Editing an antibody Fv against a Rhodobacterales aldolase

The target was 2,4-dihydroxyhept-2-ene-1,7-dioic acid aldolase from Rhodobacterales, or possibly one domain of it. Its site lay mainly on strands and loops, with helical residues alongside.

Target sequence: MQPAFRDEGHFDTTQASRYLQQLSKHFAHKAEVRFDPAAAEIALPPGKIALTATDDVLRVVVTTDDPEKLDRMRGIVDSHLARFAFRDSFSTMVWATQTGGAAS

Starting Fv: VH: QVQLQQPGAELVKPGASVKLSCKASGYTFTSLAINWVKQRPGQGLEWIGNIFPLIGVTHYNEKFKNKATLTVDTSSSTAYMQLSSLTSDDSAVYYCANIFGSDVYWGQGTLVTVSA VL: DIVMTQAAPSVPVTPGESVSISCRSSKSFDDEDGFSNLYWFLQRPGQSPQLLIYRISNRASGVPDRFSGSGSGTAFTLRISRVEAEDVGVYYCLQALNIRRTFGAGTKLELK

All structures and binding effects here were computed, not measured. Numbering runs sequentially along each chain. Antibody residues are marked heavy or light, and unmarked residues belong to the target.

At the start, heavy Phe100 lay against the target's Arg34, Phe35 and Asp36, while heavy Phe52, Ile55 and Val57 covered Ala39, Thr52, Arg59 and Val61. Heavy His59 hydrogen-bonded to the Ala53 backbone, and light Ile99 sat among Ser17, Ala38, Ala53 and Thr54. Salt bridges joined heavy Asp103 to Arg34, light Asp33 to Lys25, light Arg100 to Asp55 and light Arg101 to Asp36.

1. In the light D33L+L97F+I99T variant, the predicted interaction was greatly weakened against the starting Fv, the first reference (the best design so far). No reliable pose emerged. Leucine could not keep the CDR-L1 salt bridge to Lys25, and threonine offered less nonpolar surface where light Ile99 had packed, but the blame could not be divided among the edits.

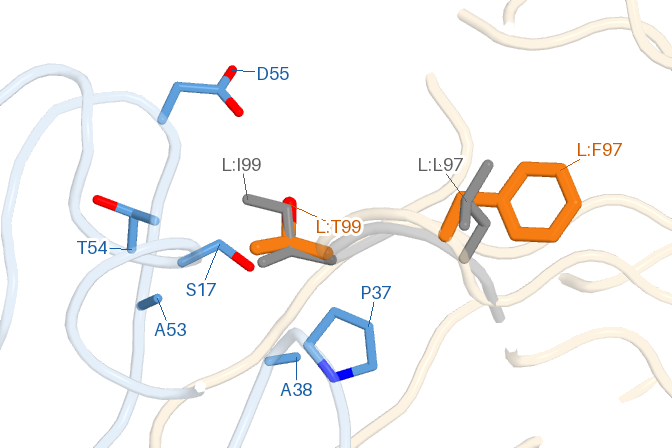
Light I99T and L97F with target Ser17, Pro37, Ala38, Ala53 and Thr54, old side chains in gray, new in orange and the target in blue. Throughout, dashed lines are the polar contacts of just the one model drawn; the text follows the consensus of the predictions, so the two can differ.

2. Taken as a whole, heavy F52Y with light D33S+F35G was predicted to bind more tightly, and it became the reference. Heavy Tyr52 in CDR-H2 kept an aromatic ring on Ala39 and Thr52. CDR-L1 gave up the Lys25 salt bridge and its packing on target Phe35, while the light Gly34 backbone gained a hydrogen bond to Gln21. Smaller side chains may have let that loop settle differently.

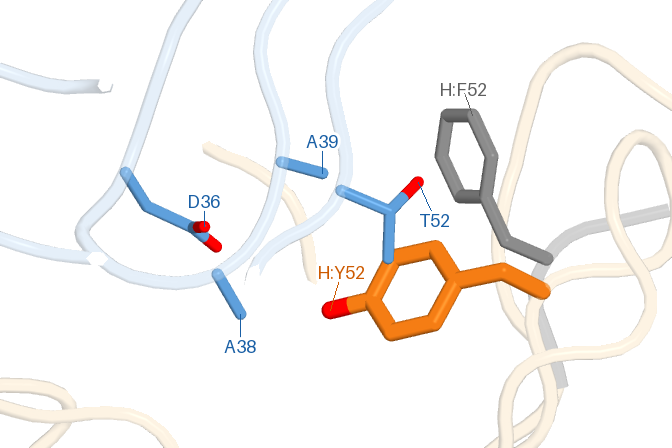
Heavy F52Y with target Asp36, Ala38, Ala39 and Thr52.

3. The binder was altered by heavy Y52R with light L97I+N98V, and its modelled grip loosened sharply. Heavy Arg52 lay against Ala38 instead of Ala39 and Thr52, and its neighbours lost contacts with Val61, Thr52 and the Ala53 backbone, although heavy Phe100 gained some. Both light positions still only grazed Pro37, so disruption of CDR-H2 seemed the likelier cause.

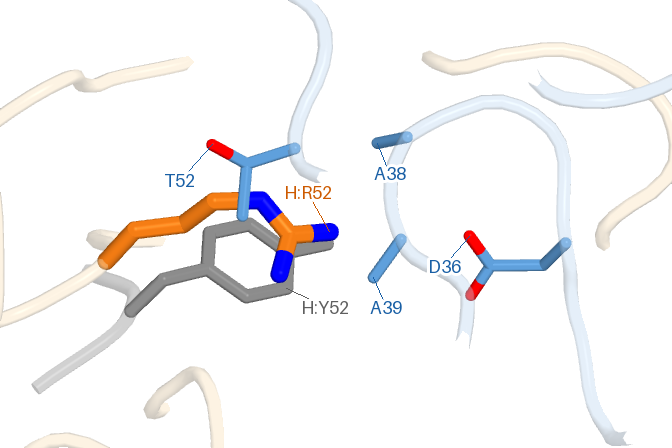
Heavy Y52R with target Asp36, Ala38, Ala39 and Thr52.

4. In the variant with heavy I55S+F100L and light I99F, the computed interaction was much weaker, with no dependable pose. Serine shortened the side chain that had covered Arg59 and Val61, and leucine removed the CDR-H3 ring lying along Arg34 to Asp36. Phenylalanine added bulk at the position facing Ala53 and Thr54. Any of these could have mattered.

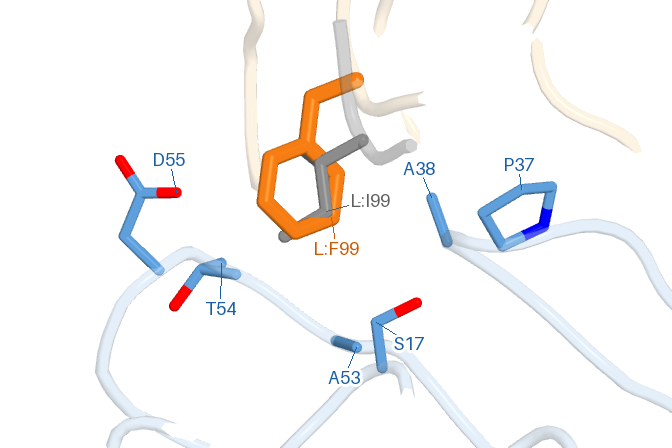
Light I99F with target Ser17, Ala38, Ala53 and Thr54.

5. Heavy Y52R+L54D+D103V with light R101L was expected to bind far less tightly than the reference. The salt bridges to Arg34 and Asp36 disappeared, heavy Asp54 lost the leucine's hold on Val61, and heavy Arg52 only brushed the tyrosine's patch. The pose shifted, and new hydrogen bonds from the light backbone to Arg18 and Gln21 apparently did not compensate.

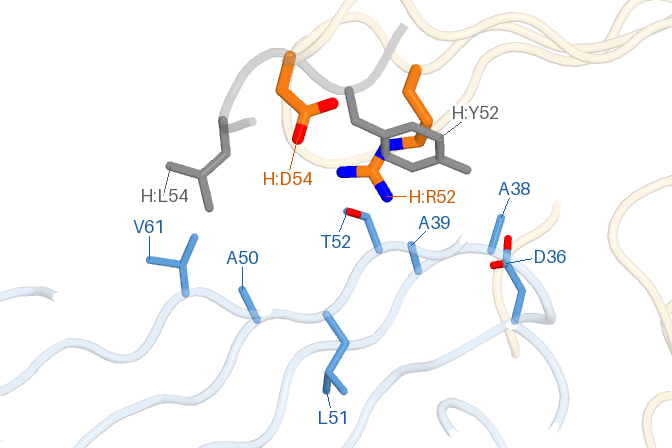
Heavy Y52R and L54D with target Ala38, Ala39, Thr52 and Val61.

6. The edits heavy S31G+I55P+H59F and light I99F loosened the predicted grip severely. Heavy Pro55 left Arg59 and Val61, and heavy Phe59, lacking histidine's ring nitrogens, traded the Ala53 hydrogen bond for packing on Ala38. Light Phe99 touched more of the target than isoleucine had, but the neighbouring light Arg100 lost its bridge to Asp55. Broader contact at one position did not make a better interface.

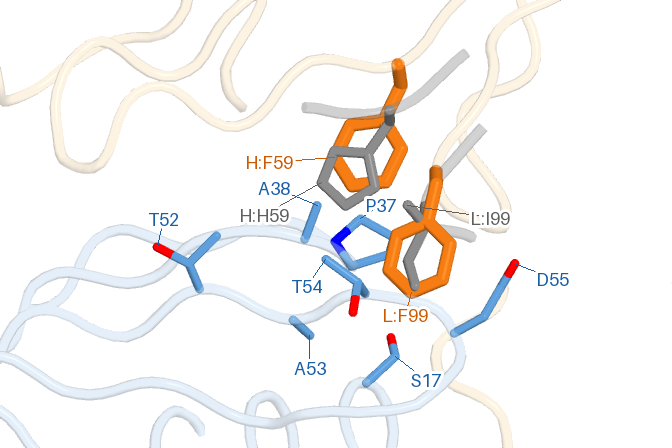
Light I99F and heavy H59F with target Ala38, Ala53, Thr54 and Asp55.

7. With heavy L32M+F100D and light G34T+R101L, the modelled interaction was greatly weakened, and the Fv could not be placed reliably. An aspartate replaced the ring beside Asp36 just as the arginine pairing with that residue was removed. Lost packing and charge repulsion were plausible causes, and replacing light Gly34 may also have disturbed its backbone bond to Gln21.

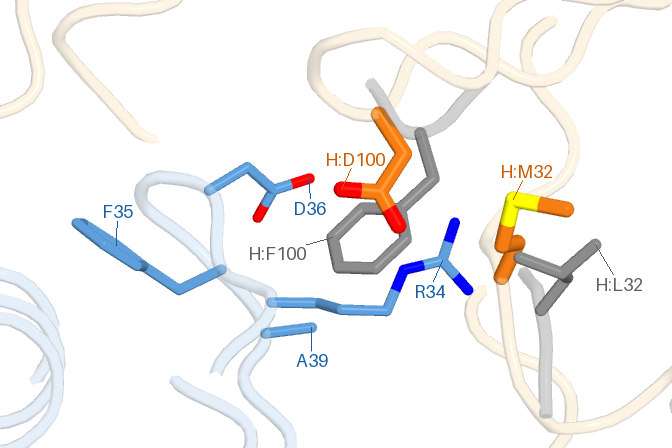
Heavy F100D and L32M with target Arg34, Phe35, Asp36 and Ala39.

8. Taken together, heavy S31A+Y52K and light S33T+I99Y gave much weaker predicted binding than the reference. No trustworthy pose remained to inspect. The two serines had hardly touched the target, so suspicion fell on the flexible, charged lysine replacing a ring over Ala39 and Thr52, and on the bulky tyrosine replacing light Ile99.

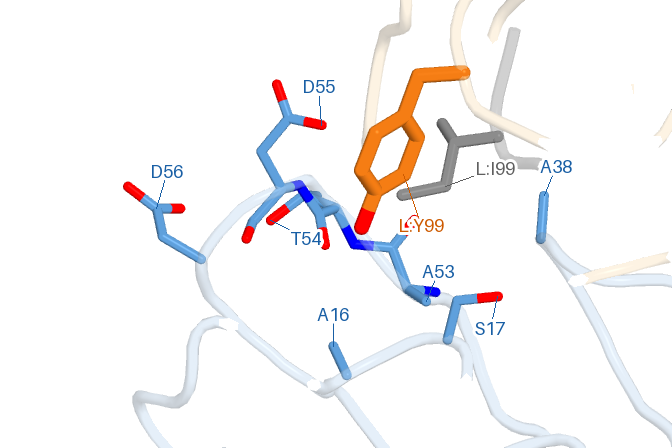
Light I99Y, laid onto the earlier design's pose, with target Ser17, Ala38, Ala53, Thr54 and Asp55.

9. The binder was altered by heavy S31T+L54R+D103E with light N98H, and its computed grip loosened. Heavy Arg54 formed a salt bridge with Glu41, heavy Glu103 kept the one with Arg34, and new hydrogen bonds appeared. However, heavy positions 54 and 55 both left Val61, and heavy Tyr52 left Thr52. Polar contacts must pay for displacing water, so they may not have repaid the lost packing.

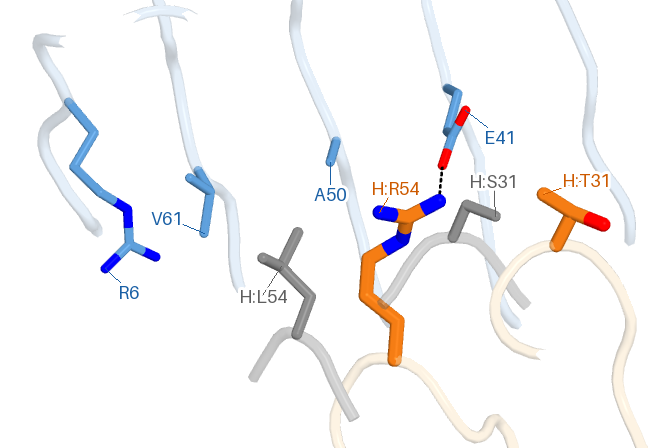
Heavy L54R and S31T with target Arg6, Glu41, Ala50 and Val61.

10. In the variant with heavy Y52Q+D103F and light A96P, the predicted interaction was far weaker, and the binding pose was uncertain. The edits removed both the ring over Ala39 and Thr52 and the charge that paired with Arg34. Light Ala96 had scarcely reached Pro37, though a proline there could have reshaped CDR-L3.

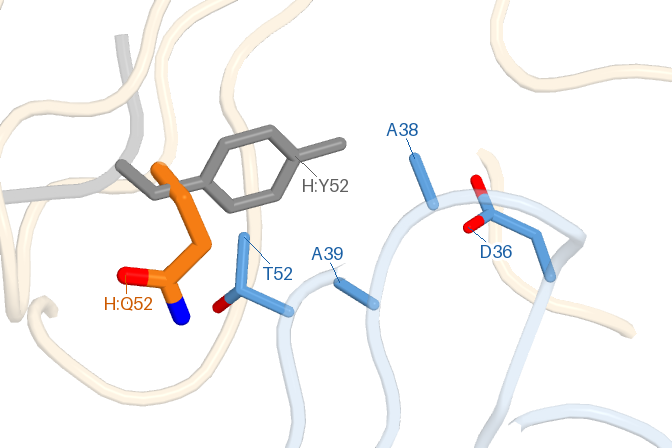
Heavy Y52Q with target Asp36, Ala38, Ala39 and Thr52.

11. Heavy F100I with light D31P+G34A was expected to bind much less tightly than the reference, and it gave no convincing pose. Isoleucine is hydrophobic but lacks the flat face that heavy Phe100 had offered Arg34, Phe35 and Asp36. Adding proline and removing glycine also restricted the CDR-L1 backbone, so the missing ring was only one possible cause.

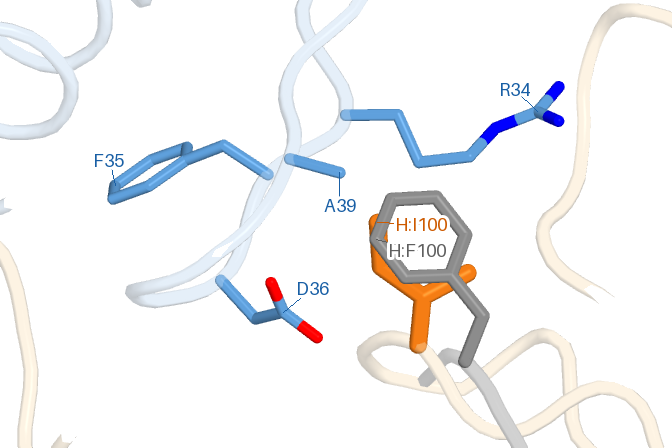
Heavy F100I with target Arg34, Phe35, Asp36 and Ala39.

12. The edits heavy I55Q and light G35N+I99L tightened the modelled grip and were carried into a new reference. Light Leu99 kept Ala53 and Thr54 and also reached Ala38 and Asp55, suggesting that its different branching fitted better. Heavy Gln55, polar but fairly long, still lay on Arg59 and Val61. Light Asn35 only skimmed Gln21 and Pro37, and the light Gly34 hydrogen bond was lost.

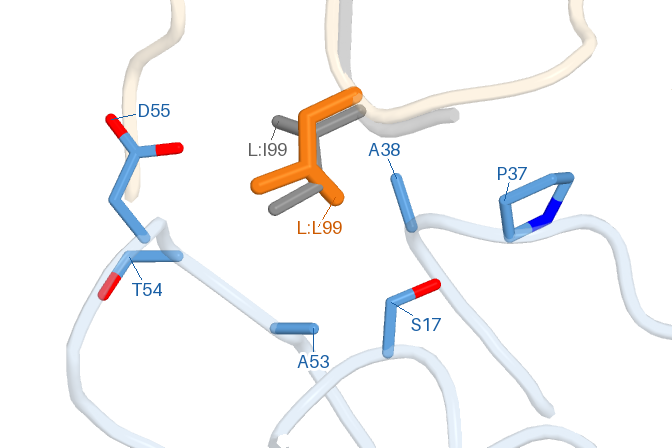
Light I99L with target Ala38, Ala53, Thr54 and Asp55.

13. With heavy Y52V and light N98L+R101N, the predicted interaction was roughly preserved, and the reference stayed. Heavy Val52 covered Ala38, Ala39 and Thr52 as tyrosine had, so a ring did not appear essential there. The Asp36 salt bridge went, along with some packing on Val61 and Arg34. New contacts from heavy Ser31 to Glu41 and heavy Leu32 to Arg34 may have offset those losses.

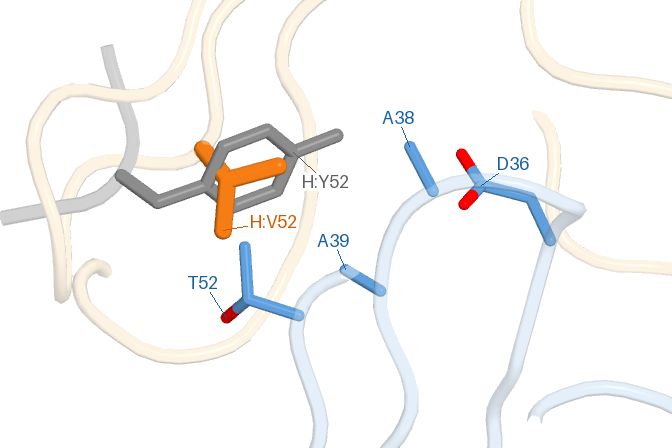
Heavy Y52V with target Asp36, Ala38, Ala39 and Thr52.

14. As a set, heavy Q55D and light S33D+L99K gave far weaker computed binding than the reference, without a settled pose. Lysine put a charge where light Leu99 had packed, and aspartate shortened the side chain spanning Arg59 and Val61. Light Ser33 had bonded to Lys25 through its backbone. Each new charge had a possible partner nearby (Asp55, Arg59 or Lys25), which evidently was not enough.

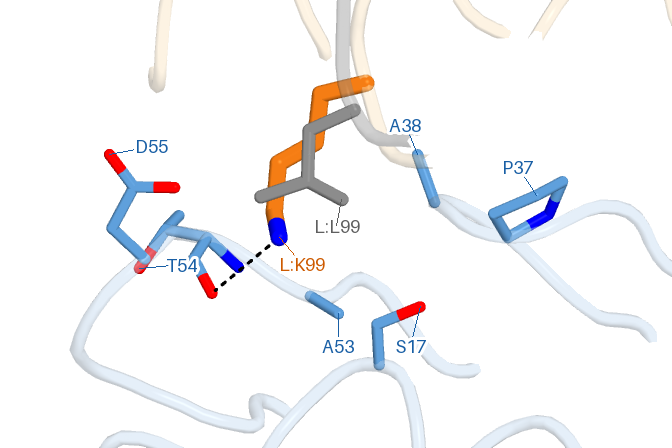
Light L99K with target Ala38, Ala53, Thr54 and Asp55.

15. The binder was altered by heavy T28N with light N37Y+L97Q+N98S, which tightened its predicted grip and made it the reference. Light Asn37 had only grazed Asp36 and Pro37. The longer tyrosine packed against target Phe35, Asp36 and Pro37 and hydrogen-bonded to the Phe35 backbone. Elsewhere, heavy Gln55 gained a bond to the Ala50 backbone and packing on Thr52, and heavy Val57 reached Arg59. The other edited residues made little or no contact, so the tyrosine was a plausible contributor, though it was never tested alone.

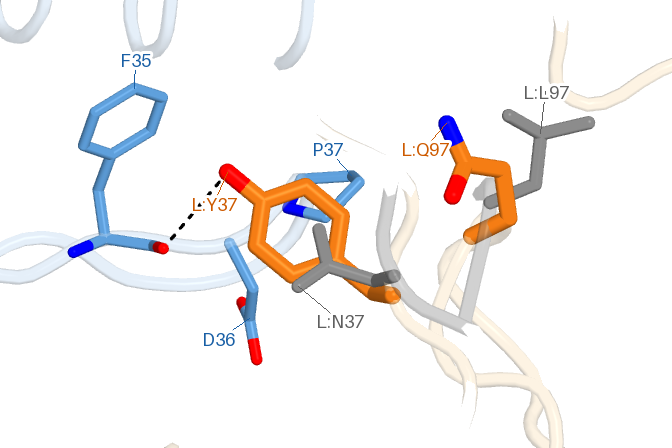
Light N37Y and L97Q with target Phe35, Asp36 and Pro37.

Variant 15 was the best overall, with a confidently modelled interface and much better predicted binding than the start. It carried heavy T28N+F52Y+I55Q and light D33S+F35N+N37Y+L97Q+N98S+I99L.

Final Fv: VH: QVQLQQPGAELVKPGASVKLSCKASGYNFTSLAINWVKQRPGQGLEWIGNIYPLQGVTHYNEKFKNKATLTVDTSSSTAYMQLSSLTSDDSAVYYCANIFGSDVYWGQGTLVTVSA VL: DIVMTQAAPSVPVTPGESVSISCRSSKSFDDESGNSYLYWFLQRPGQSPQLLIYRISNRASGVPDRFSGSGSGTAFTLRISRVEAEDVGVYYCLQAQSLRRTFGAGTKLELK

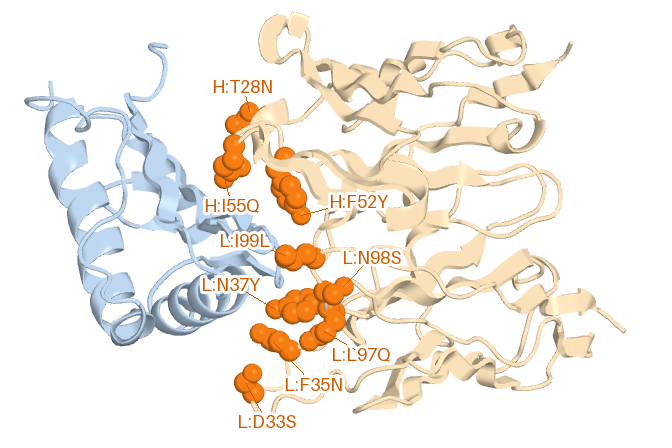
The whole final complex, with the target pale blue, the binder pale orange and side chains that differ from the start as orange spheres.

For this target, the predictions favored close packing on two neighbouring stretches. Along Arg34 to Pro37, they favored aromatic rings at heavy Phe100 and light Tyr37. On the surface around Thr52, they favored tyrosine at heavy 52, with valine tolerated, supported by nonpolar heavy Leu54 and Val57. Heavy Gln55 and His59 supplied hydrogen bonds to the target backbone there, and light 99 did best with a medium aliphatic side chain such as leucine.

The preferred design also paired heavy Asp103 with Arg34, light Arg100 with Asp55 and light Arg101 with Asp36. That last bridge was expendable in one variant, and the original bridge to Lys25 was not needed.

The predictions disfavored variants that replaced heavy Phe100, put arginine, lysine or glutamine at heavy 52, added charge at heavy 54 or 55, or removed the acid at heavy 103. The same held for aromatic, polar or charged residues at light 99. Because every variant combined several edits, these are trends across combinations, and the broadest was to keep the existing packing intact when adding polar contacts.